Designing a nanobody against an MTH1187 family thiamine-binding protein

The target is the MTH1187 family thiamine-binding protein from Ignisphaera aggregans: MAIILELKVIPIGTSTTSLSSYIARVVESIARKGYSYILGPMGTVIEINTLDEVSLIVEDVVKCMREQGVDRVLIHVYIDVRFDKDMKPLDKVKSVEEKLKV

The starting nanobody, numbered sequentially along its chain, is: EVQLVESGGGLVQPGGSLRLSCVGSGRINFGRYAGWYRQAPGQEPEFLARIVREDTRFYADSVKGRFTISRDLAKSTVYLQMDYLKPEDTAVYYCNAYDSEDRGEAWGQGTQVTVSS

Backbone model:
């Protein structure tokens, strides 16, 4: 079973328009936990091993926002689950590239 | 307020072994997750190992095959067995775990491990 999580974190009602410090702390937490991830301009793609880790990551995001004084956060979570093989973000890109060659 | 206490650090010769312990208070849920990290002076913290539900274990490549995470839920304790220690393993070692009251991770104060001849 292969699980890919895409995470978008949107703090709401902050006193600043700069979101980079809020997002940086979330990315630091993901990196510190040893997850494989890809940071993109629209969100963070994370390779996880169990569905229980979705709730752990979301809870950690919520705690991180509260510690920074954020009163409201919108969290978008997209989950890609494959039962037929183990899949990594790079393997998904490879699969599309190989289909385009044929 | 201290919720996690590491112990078992010390001085060991290269090739030796140590077993670290981390004892948690009642609000700590080692059954949900627990992990071990280390930090050498002037470096970023490094993830070593994590155990989650169903006893699923994850290891950093740098320690895979040498380090083993385990837990005893009845004793509210998580362990790190460290074998074939190298001078590069010298660091302060930290445990973390799920804190049911804060709904997030809690960290210990750390225990020093020194690998030197």
């Amino acid at each position: 079973m292969a699980i890919i999580l895409e995470l978008k974190v949107i703090p709401i009602g902050t006193s600043t328009t700069s979101l980079s410090s809020y997002i940086a702390r979330v990315v630091e937490s993901i990196a510190r936990k040893g997850y494989s991830y890809i940071l993109g301009p629209m969100g963070t793609v994370i390779e996880i091993n169990t569905l229980d880790e979705v709730s752990l990551i979301v809870e950690d995001v919520v705690k991180c926002m509260r510690e920074q004084g954020v009163d409201r956060v919108l969290i978008h979570v997209y989950i890609d689950v494959r039962f037929d093989k183990d899949m990594k973000p790079l393997d998904k890109v490879k699969s599309v590239e190989e289909k385009l060659k044929v | 307020e201290v919720q996690l206490v590491e112990s078992g650090g010390g001085l060991v010769q290269p090739g030796g072994s140590l077993r670290l312990s981390c004892v948690g208070s009642g609000r700590i849920n080692f059954g949900r997750y627990a992990g071990w990290y280390r930090q050498a002076p002037g470096q970023e913290p490094e993830f070593l190992a994590r155990i989650v539900r169903e006893d699923t274990r994850f290891y950093a490549d740098s320690v895979k095959g040498r380090f083993t995470i385990s837990r005893d839920l009845a004793k509210s304790t998580v362990y790190l067995q460290m074998d074939y220690l190298k001078p590069e393993d010298t660091a302060v070692y930290y445990c973390n775990a799920y804190d049911s009251e804060d709904r997030g991770e809690a960290w210990g104060q750390g225990t020093q491990v020194t690998v030197s001849s």

Every structure and every effect on binding described here is computed, not measured.

In the binder's CDR2, Phe58 rests against target Asn49. Does mutating Phe58 to Arg improve the predicted fit?

Result: Yes, predicted binding improves, and this variant becomes the best design so far. Arg58 packs against target Tyr35, hydrogen-bonds to Asn49 and forms a salt bridge with Glu53. A long, positive side chain probably suits this polar, acidic patch better than a bare ring.

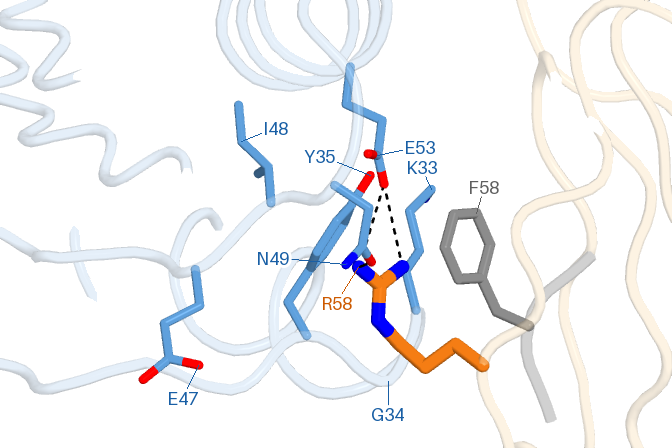
Phe58 to Arg near target Tyr35, Asn49 and Glu53, with the old side chain gray, the new one orange and target residues blue. In every panel, a dashed line is a polar contact in that particular model; a bond that most other predictions lack is treated as absent in the text.

Binder Tyr98, in CDR3, leans on target Leu56. Is Tyr98 to Phe an improvement or a regression against the best design so far?

Result: A predicted regression. Phe98 loses Leu56 and only grazes target Glu59. The hydroxyl may help seat the ring beside this acidic helix.

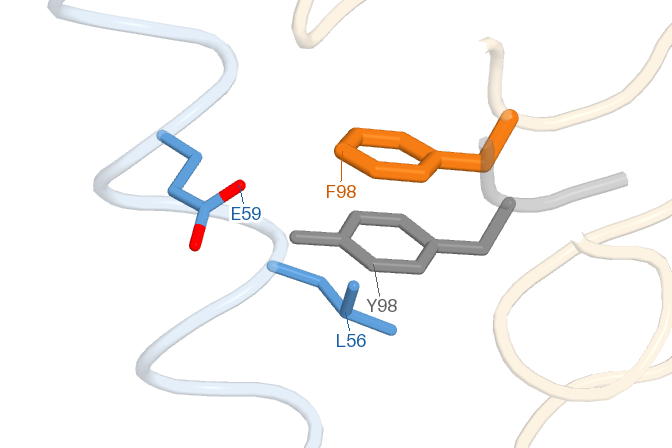
Tyr98 to Phe beside target Leu56 and Glu59.

Binder Tyr33, in CDR1, also touches target Leu56, while binder Arg58 holds target Tyr35, Asn49 and Glu53. True or false: Tyr33 to Phe with Arg58 to Pro strengthens predicted binding.

Result: False; modelled binding gets weaker. Phe33 keeps Leu56, but Pro58 merely brushes Asn49. Losing the arginine's polar contacts is the likelier cause, though the mutations are not separated.

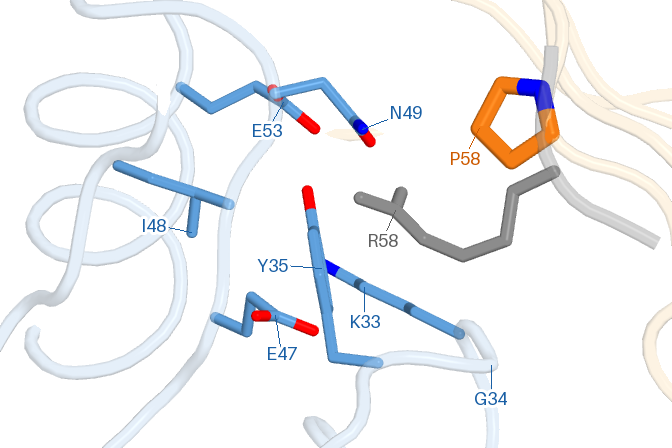
Arg58 to Pro near target Tyr35, Asn49 and Glu53.

Binder Arg32, in CDR1, forms salt bridges with target Asp52 and Glu59, hydrogen-bonds to Ser55 and packs against Leu56. Is Arg32 to Tyr a help, a hindrance or neither?

Result: A large hindrance to predicted binding. The variant finds no reliable placement on the target. Tyrosine cannot form either salt bridge, which suggests that this arginine anchors the binder.

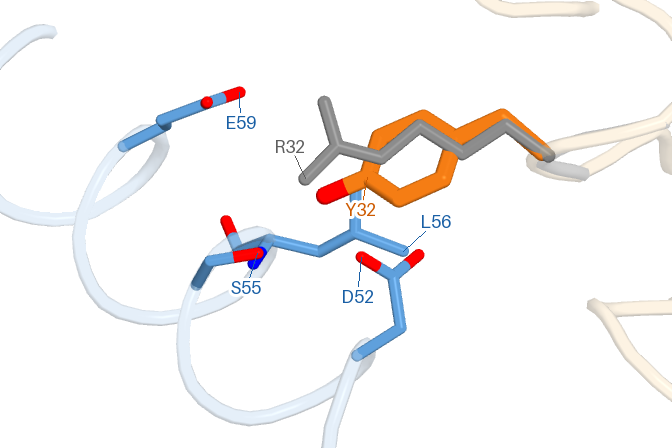
Arg32 to Tyr, laid onto the earlier pose, with target Asp52, Ser55, Leu56 and Glu59.

Besides Arg32 with its hold on that helix, the binder has Glu54 in CDR2, just skimming target Thr50. If it carried Arg32 to Trp and Glu54 to Ile, would predicted binding get stronger?

Result: No, it is predicted to weaken sharply, and the binding arrangement is again uncertain. Another uncharged ring at position 32 could explain this, although Ile54 may contribute.

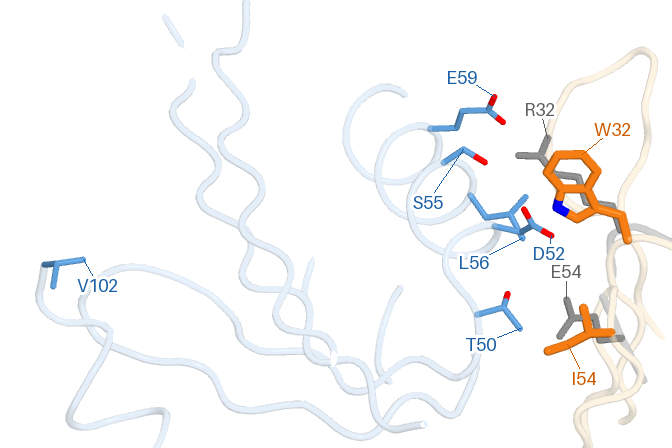
Arg32 to Trp and Glu54 to Ile, with target Thr50, Asp52, Ser55, Leu56 and Glu59.

Binder Arg50, in CDR2, lies against target Lys33. In CDR3, binder Tyr98 touches target Leu56 and binder Arg103 grazes target Glu59. Do Arg50 to Lys, Tyr98 to Ala and Arg103 to His together improve the fit?

Result: No, predicted binding is far worse. Lys50 hydrogen-bonds to the target's Lys33 backbone and pairs with Glu53, but neither Ala98 nor His103 keeps a lasting contact. The loss of CDR3 contacts may outweigh the new salt bridge.

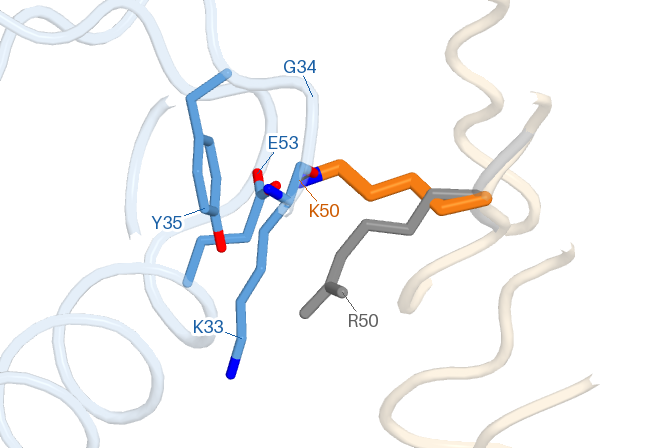
Arg50 to Lys near target Lys33 and Glu53, with the old binder laid onto the new pose.

The binder's Arg32 grips target Asp52 and Glu59, its Arg58 grips target Glu53, and its Glu105, in CDR3, pairs with target Lys33. Is combining Arg32 to Ser, Arg58 to Phe and Glu105 to Asp an improvement or a regression?

Result: A large predicted regression, with no dependable model of the complex. Two arginines facing target acids disappear at once, a plausible cause that leaves the effect of Asp105 unknown.

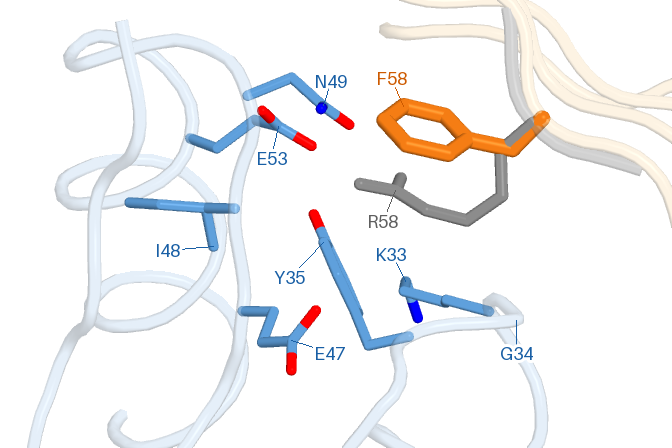
Arg58 to Phe, laid onto the earlier pose, near target Tyr35, Asn49 and Glu53.

Binder Val52, in CDR2, packs against target Glu53, and binder Arg32 and Arg58 make the salt bridges just described. True or false: Arg32 to Lys, Val52 to Ile and Arg58 to Lys together strengthen binding.

Result: False; predicted binding gets much weaker. Lys32 keeps target Leu56 and Glu59 but loses Asp52 and Ser55. Lys58 keeps only target Asn49, while Ile52 touches target Thr50 and Glu53. Charge alone seems insufficient, perhaps because arginine's broad guanidinium group can engage more partners than lysine's single amine.

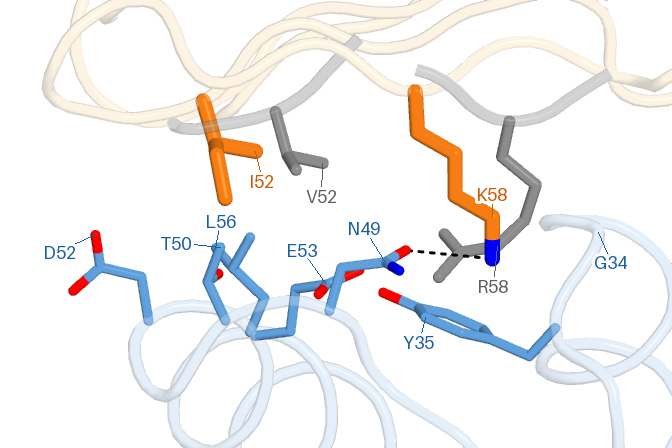
Arg58 to Lys and Val52 to Ile, with target Tyr35, Asn49, Thr50 and Glu53.

Binder Arg58, Tyr98 and Glu105 contact target Glu53, Leu56 and Lys33, respectively. Are Arg58 to Gln, Tyr98 to Trp and Glu105 to Arg together a help, a hindrance or neither?

Result: A large predicted hindrance, and the binder's position becomes uncertain. The variant gives up two salt bridges and could put a positive charge next to target Lys33, but no single mutation can be blamed.

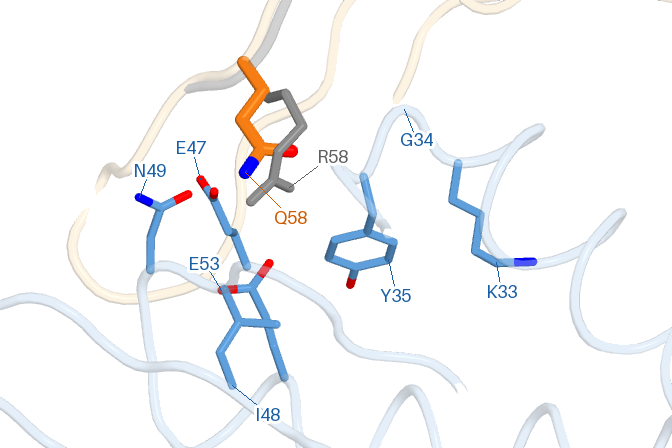
Arg58 to Gln, laid onto the earlier pose, near target Tyr35, Asn49 and Glu53.

Binder Arg58 spans target Tyr35, Asn49 and Glu53, and binder Tyr98 sits on target Leu56. With Arg58 to Tyr and Tyr98 to Asn, would binding get stronger?

Result: No, predicted binding stays about the same, so the best design so far keeps Arg58 and Tyr98. Tyr58 packs against target Gly34, Tyr35 and Glu53 and hydrogen-bonds to Asn49 and Glu53. Asn98 makes no stable contact. Tyrosine's ring and hydroxyl may cover for the arginine, or a gain at one position may mask a loss at the other.

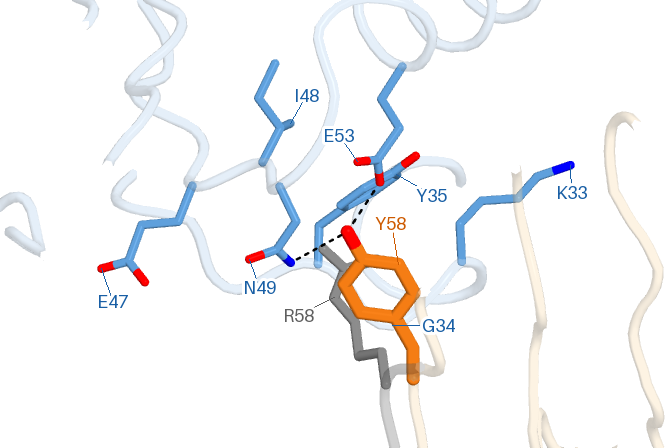
Arg58 to Tyr near target Gly34, Tyr35, Asn49 and Glu53.

Binder Arg53, in CDR2, packs against target Asp52 and forms a salt bridge with it. Does Arg53 to Ser improve the fit?

Result: No, predicted binding worsens. Ser53 still touches that aspartate and hydrogen-bonds to it, but the salt bridge is gone, as is the one binder Arg32 made to the same residue. A neutral hydrogen bond appears to be a poor substitute for charge here.

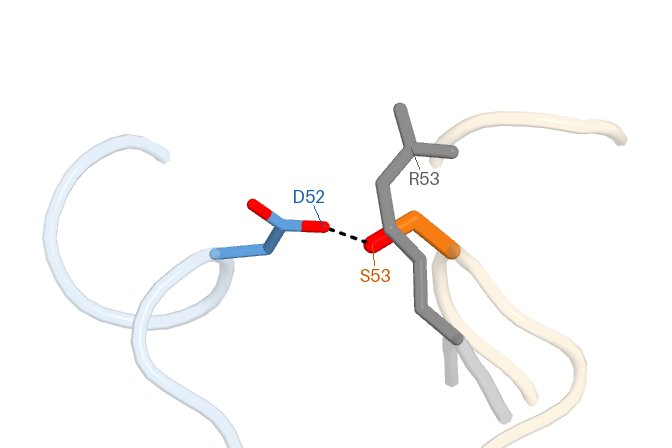
Arg53 to Ser beside target Asp52.

Binder Val52 touches target Glu53, binder Glu54 skims target Thr50, and binder Tyr98 meets target Leu56. Is combining Val52 to Ile, Glu54 to Asp and Tyr98 to Asn an improvement or a regression?

Result: A predicted regression. Ile52 packs against target Asp52 and Leu56, Asp54 hydrogen-bonds to target Thr50 but sits near the like-charged Asp52, and Asn98 has no steady partner. Binder Arg32 also loses its salt bridge to target Asp52. These contacts do not single out a cause.

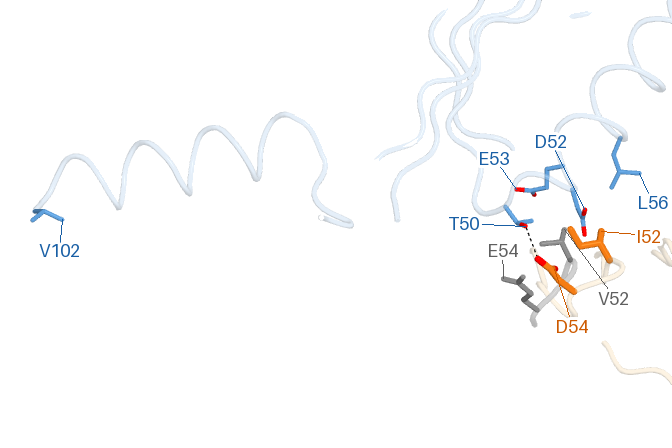
Val52 to Ile and Glu54 to Asp, with target Thr50, Asp52, Glu53 and Leu56.

Binder Glu54 makes only glancing contact with target Thr50. True or false: Glu54 to Leu strengthens binding.

Result: False; modelled binding gets weaker. Leu54 finds no lasting partner, and binder Tyr98 slips off target Leu56. A hydrophobic side chain probably has little to gain at this polar edge.

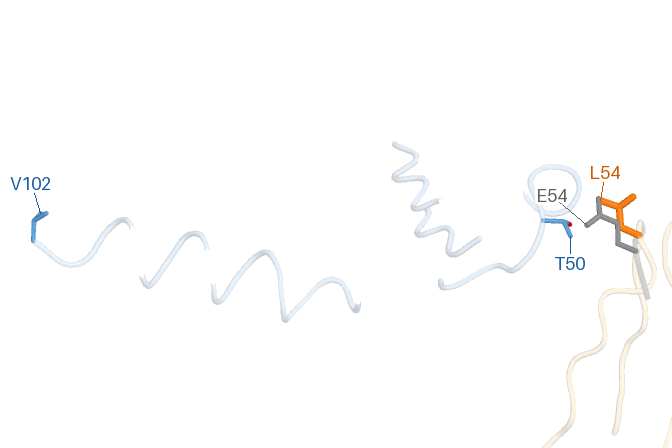
Glu54 to Leu near target Thr50 and Val102.

Binder Glu54 and Arg103 only brush target Thr50 and Glu59, respectively, while binder Tyr98 packs against target Leu56. Are Glu54 to Asp, Tyr98 to Arg and Arg103 to Tyr together a help, a hindrance or neither?

Result: A predicted help, and all three are carried into the new best design so far. Arg98 packs against target Leu56, hydrogen-bonds to its backbone and forms salt bridges with Glu59 and Asp60. Tyr103 rests on target Glu59, and Asp54 hydrogen-bonds to target Thr50 and, through a backbone contact, Asp52. These gains seem to outweigh two like-charge approaches, Arg98 to target Lys33 and Asp54 to target Asp52, though the credit cannot be divided.

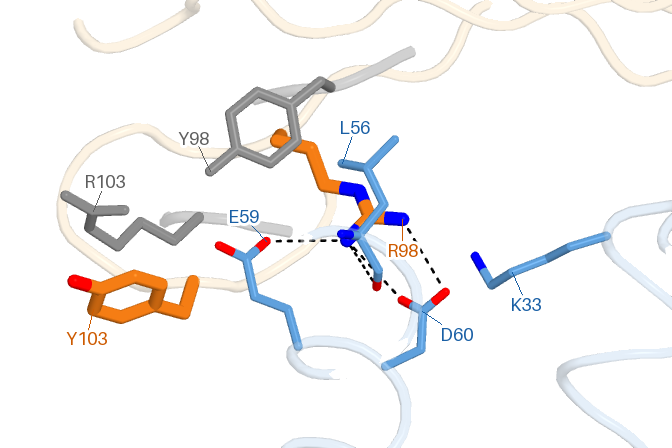
Tyr98 to Arg and Arg103 to Tyr, with target Lys33, Leu56, Glu59 and Asp60.

Binder Arg98 now bridges target Glu59 and Asp60, and binder Tyr103 lies against target Glu59. With Arg98 to Tyr and Tyr103 to Ala, would binding get stronger?

Result: No, it is predicted to weaken instead. Tyr98 hydrogen-bonds to target Lys33 and Asp60 and packs along the helix, but makes no salt bridges. Ala103 only skims target Glu59, Val62 and Lys63. Since Asp54 remains, at least one of the two CDR3 residues appears to matter.

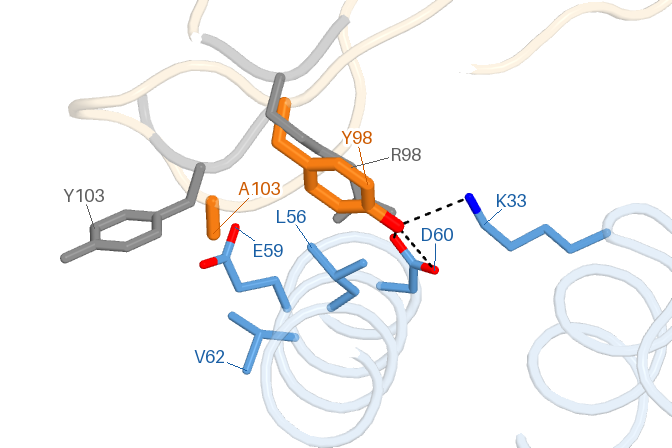
Arg98 to Tyr and Tyr103 to Ala, with target Lys33, Leu56, Glu59, Asp60 and Val62.

Neither binder Asn29, in CDR1, nor binder Gly104, in CDR3, has a steady partner on the target. Do Asn29 to Asp and Gly104 to Asp improve the fit?

Result: No, predicted binding is essentially unchanged, and neither is kept. Asp29 still makes no lasting contact, while Asp104 touches target Lys63, apparently to little effect.

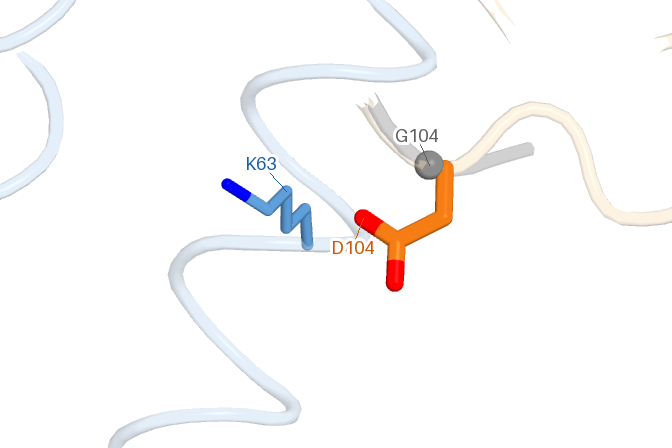
Gly104 to Asp beside target Lys63.

Binder Gly104 has no side chain to offer the target. Is Gly104 to Asp alone an improvement or a regression?

Result: Neither; it is predicted to perform on par and is not adopted. Asp104 forms a salt bridge with target Arg66 this time. At the rim of the interface, such a pair may barely repay the cost of displacing water.

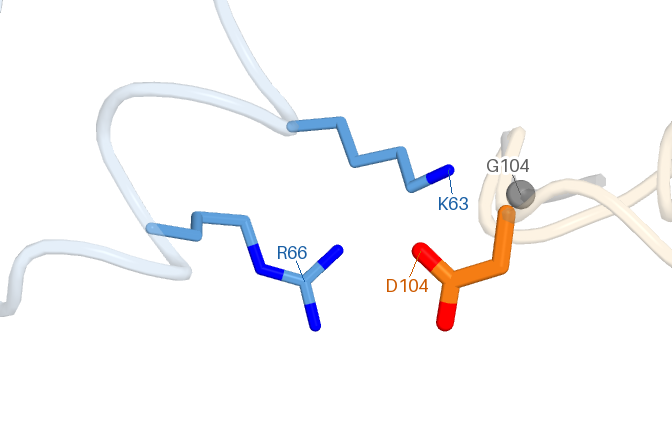
Gly104 to Asp near target Lys63 and Arg66.

Binder Tyr33 packs against target Leu56, and binder Gly104 remains without a stable contact. True or false: Tyr33 to Ala with Gly104 to Asp strengthens binding.

Result: True, predicted binding improves, and both mutations are kept. Ala33 still touches target Leu56, and Asp104 pairs with target Lys63. Because Asp104 alone changes little, the gain probably comes from Ala33 or the combination. Removing the ring may let neighboring residues settle, but the contacts do not establish this.

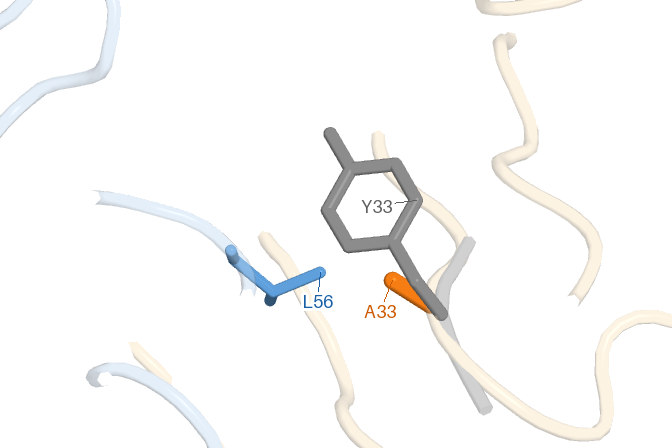
Tyr33 to Ala beside target Leu56.

This last variant is the best overall, with a confidently modelled interface and far better predicted binding than the start. It carries Ala33, Asp54, Arg58, Arg98, Tyr103 and Asp104: EVQLVESGGGLVQPGGSLRLSCVGSGRINFGRAAGWYRQAPGQEPEFLARIVRDDTRRYADSVKGRFTISRDLAKSTVYLQMDYLKPEDTAVYYCNARDSEDYDEAWGQGTQVTVSS

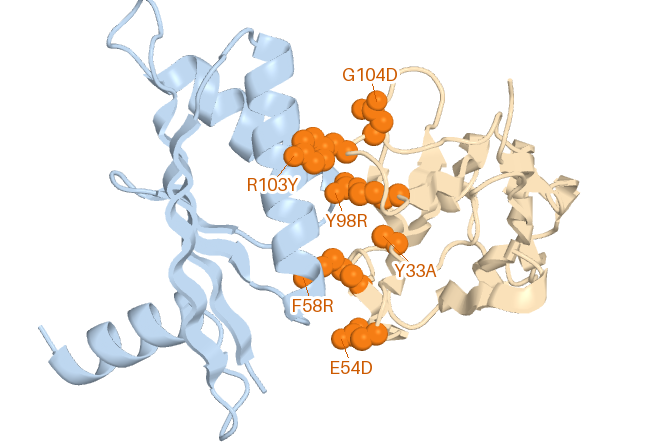
The final complex, with the target pale blue, the binder pale orange and side chains that differ from the start as orange spheres.

The predictions favor arginines facing the target's acidic helix. Binder Arg32 serves target Ser55 and Glu59, binder Arg53 pairs with target Asp52, binder Arg58 with target Glu53, and binder Arg98 with target Glu59 and Asp60. Position 32 looks least forgiving, since every variant that replaces it fares far worse, whereas position 58 may also accept tyrosine.

Around these, the models favor a small side chain at binder position 33 against target Leu56, and accommodate a short polar one at 54 beside target Thr50 and a ring at 103 over target Glu59 and Val62. Binder Asp104 and Glu105 meet target Lys63 and Lys33. Most of these supporting choices are tested only in combination. The predictions argue against trading the key arginines for lysine or small neutral residues, placing aromatic rings at 32 or hydrophobic residues at 54, and counting on a single salt bridge at the rim to improve binding.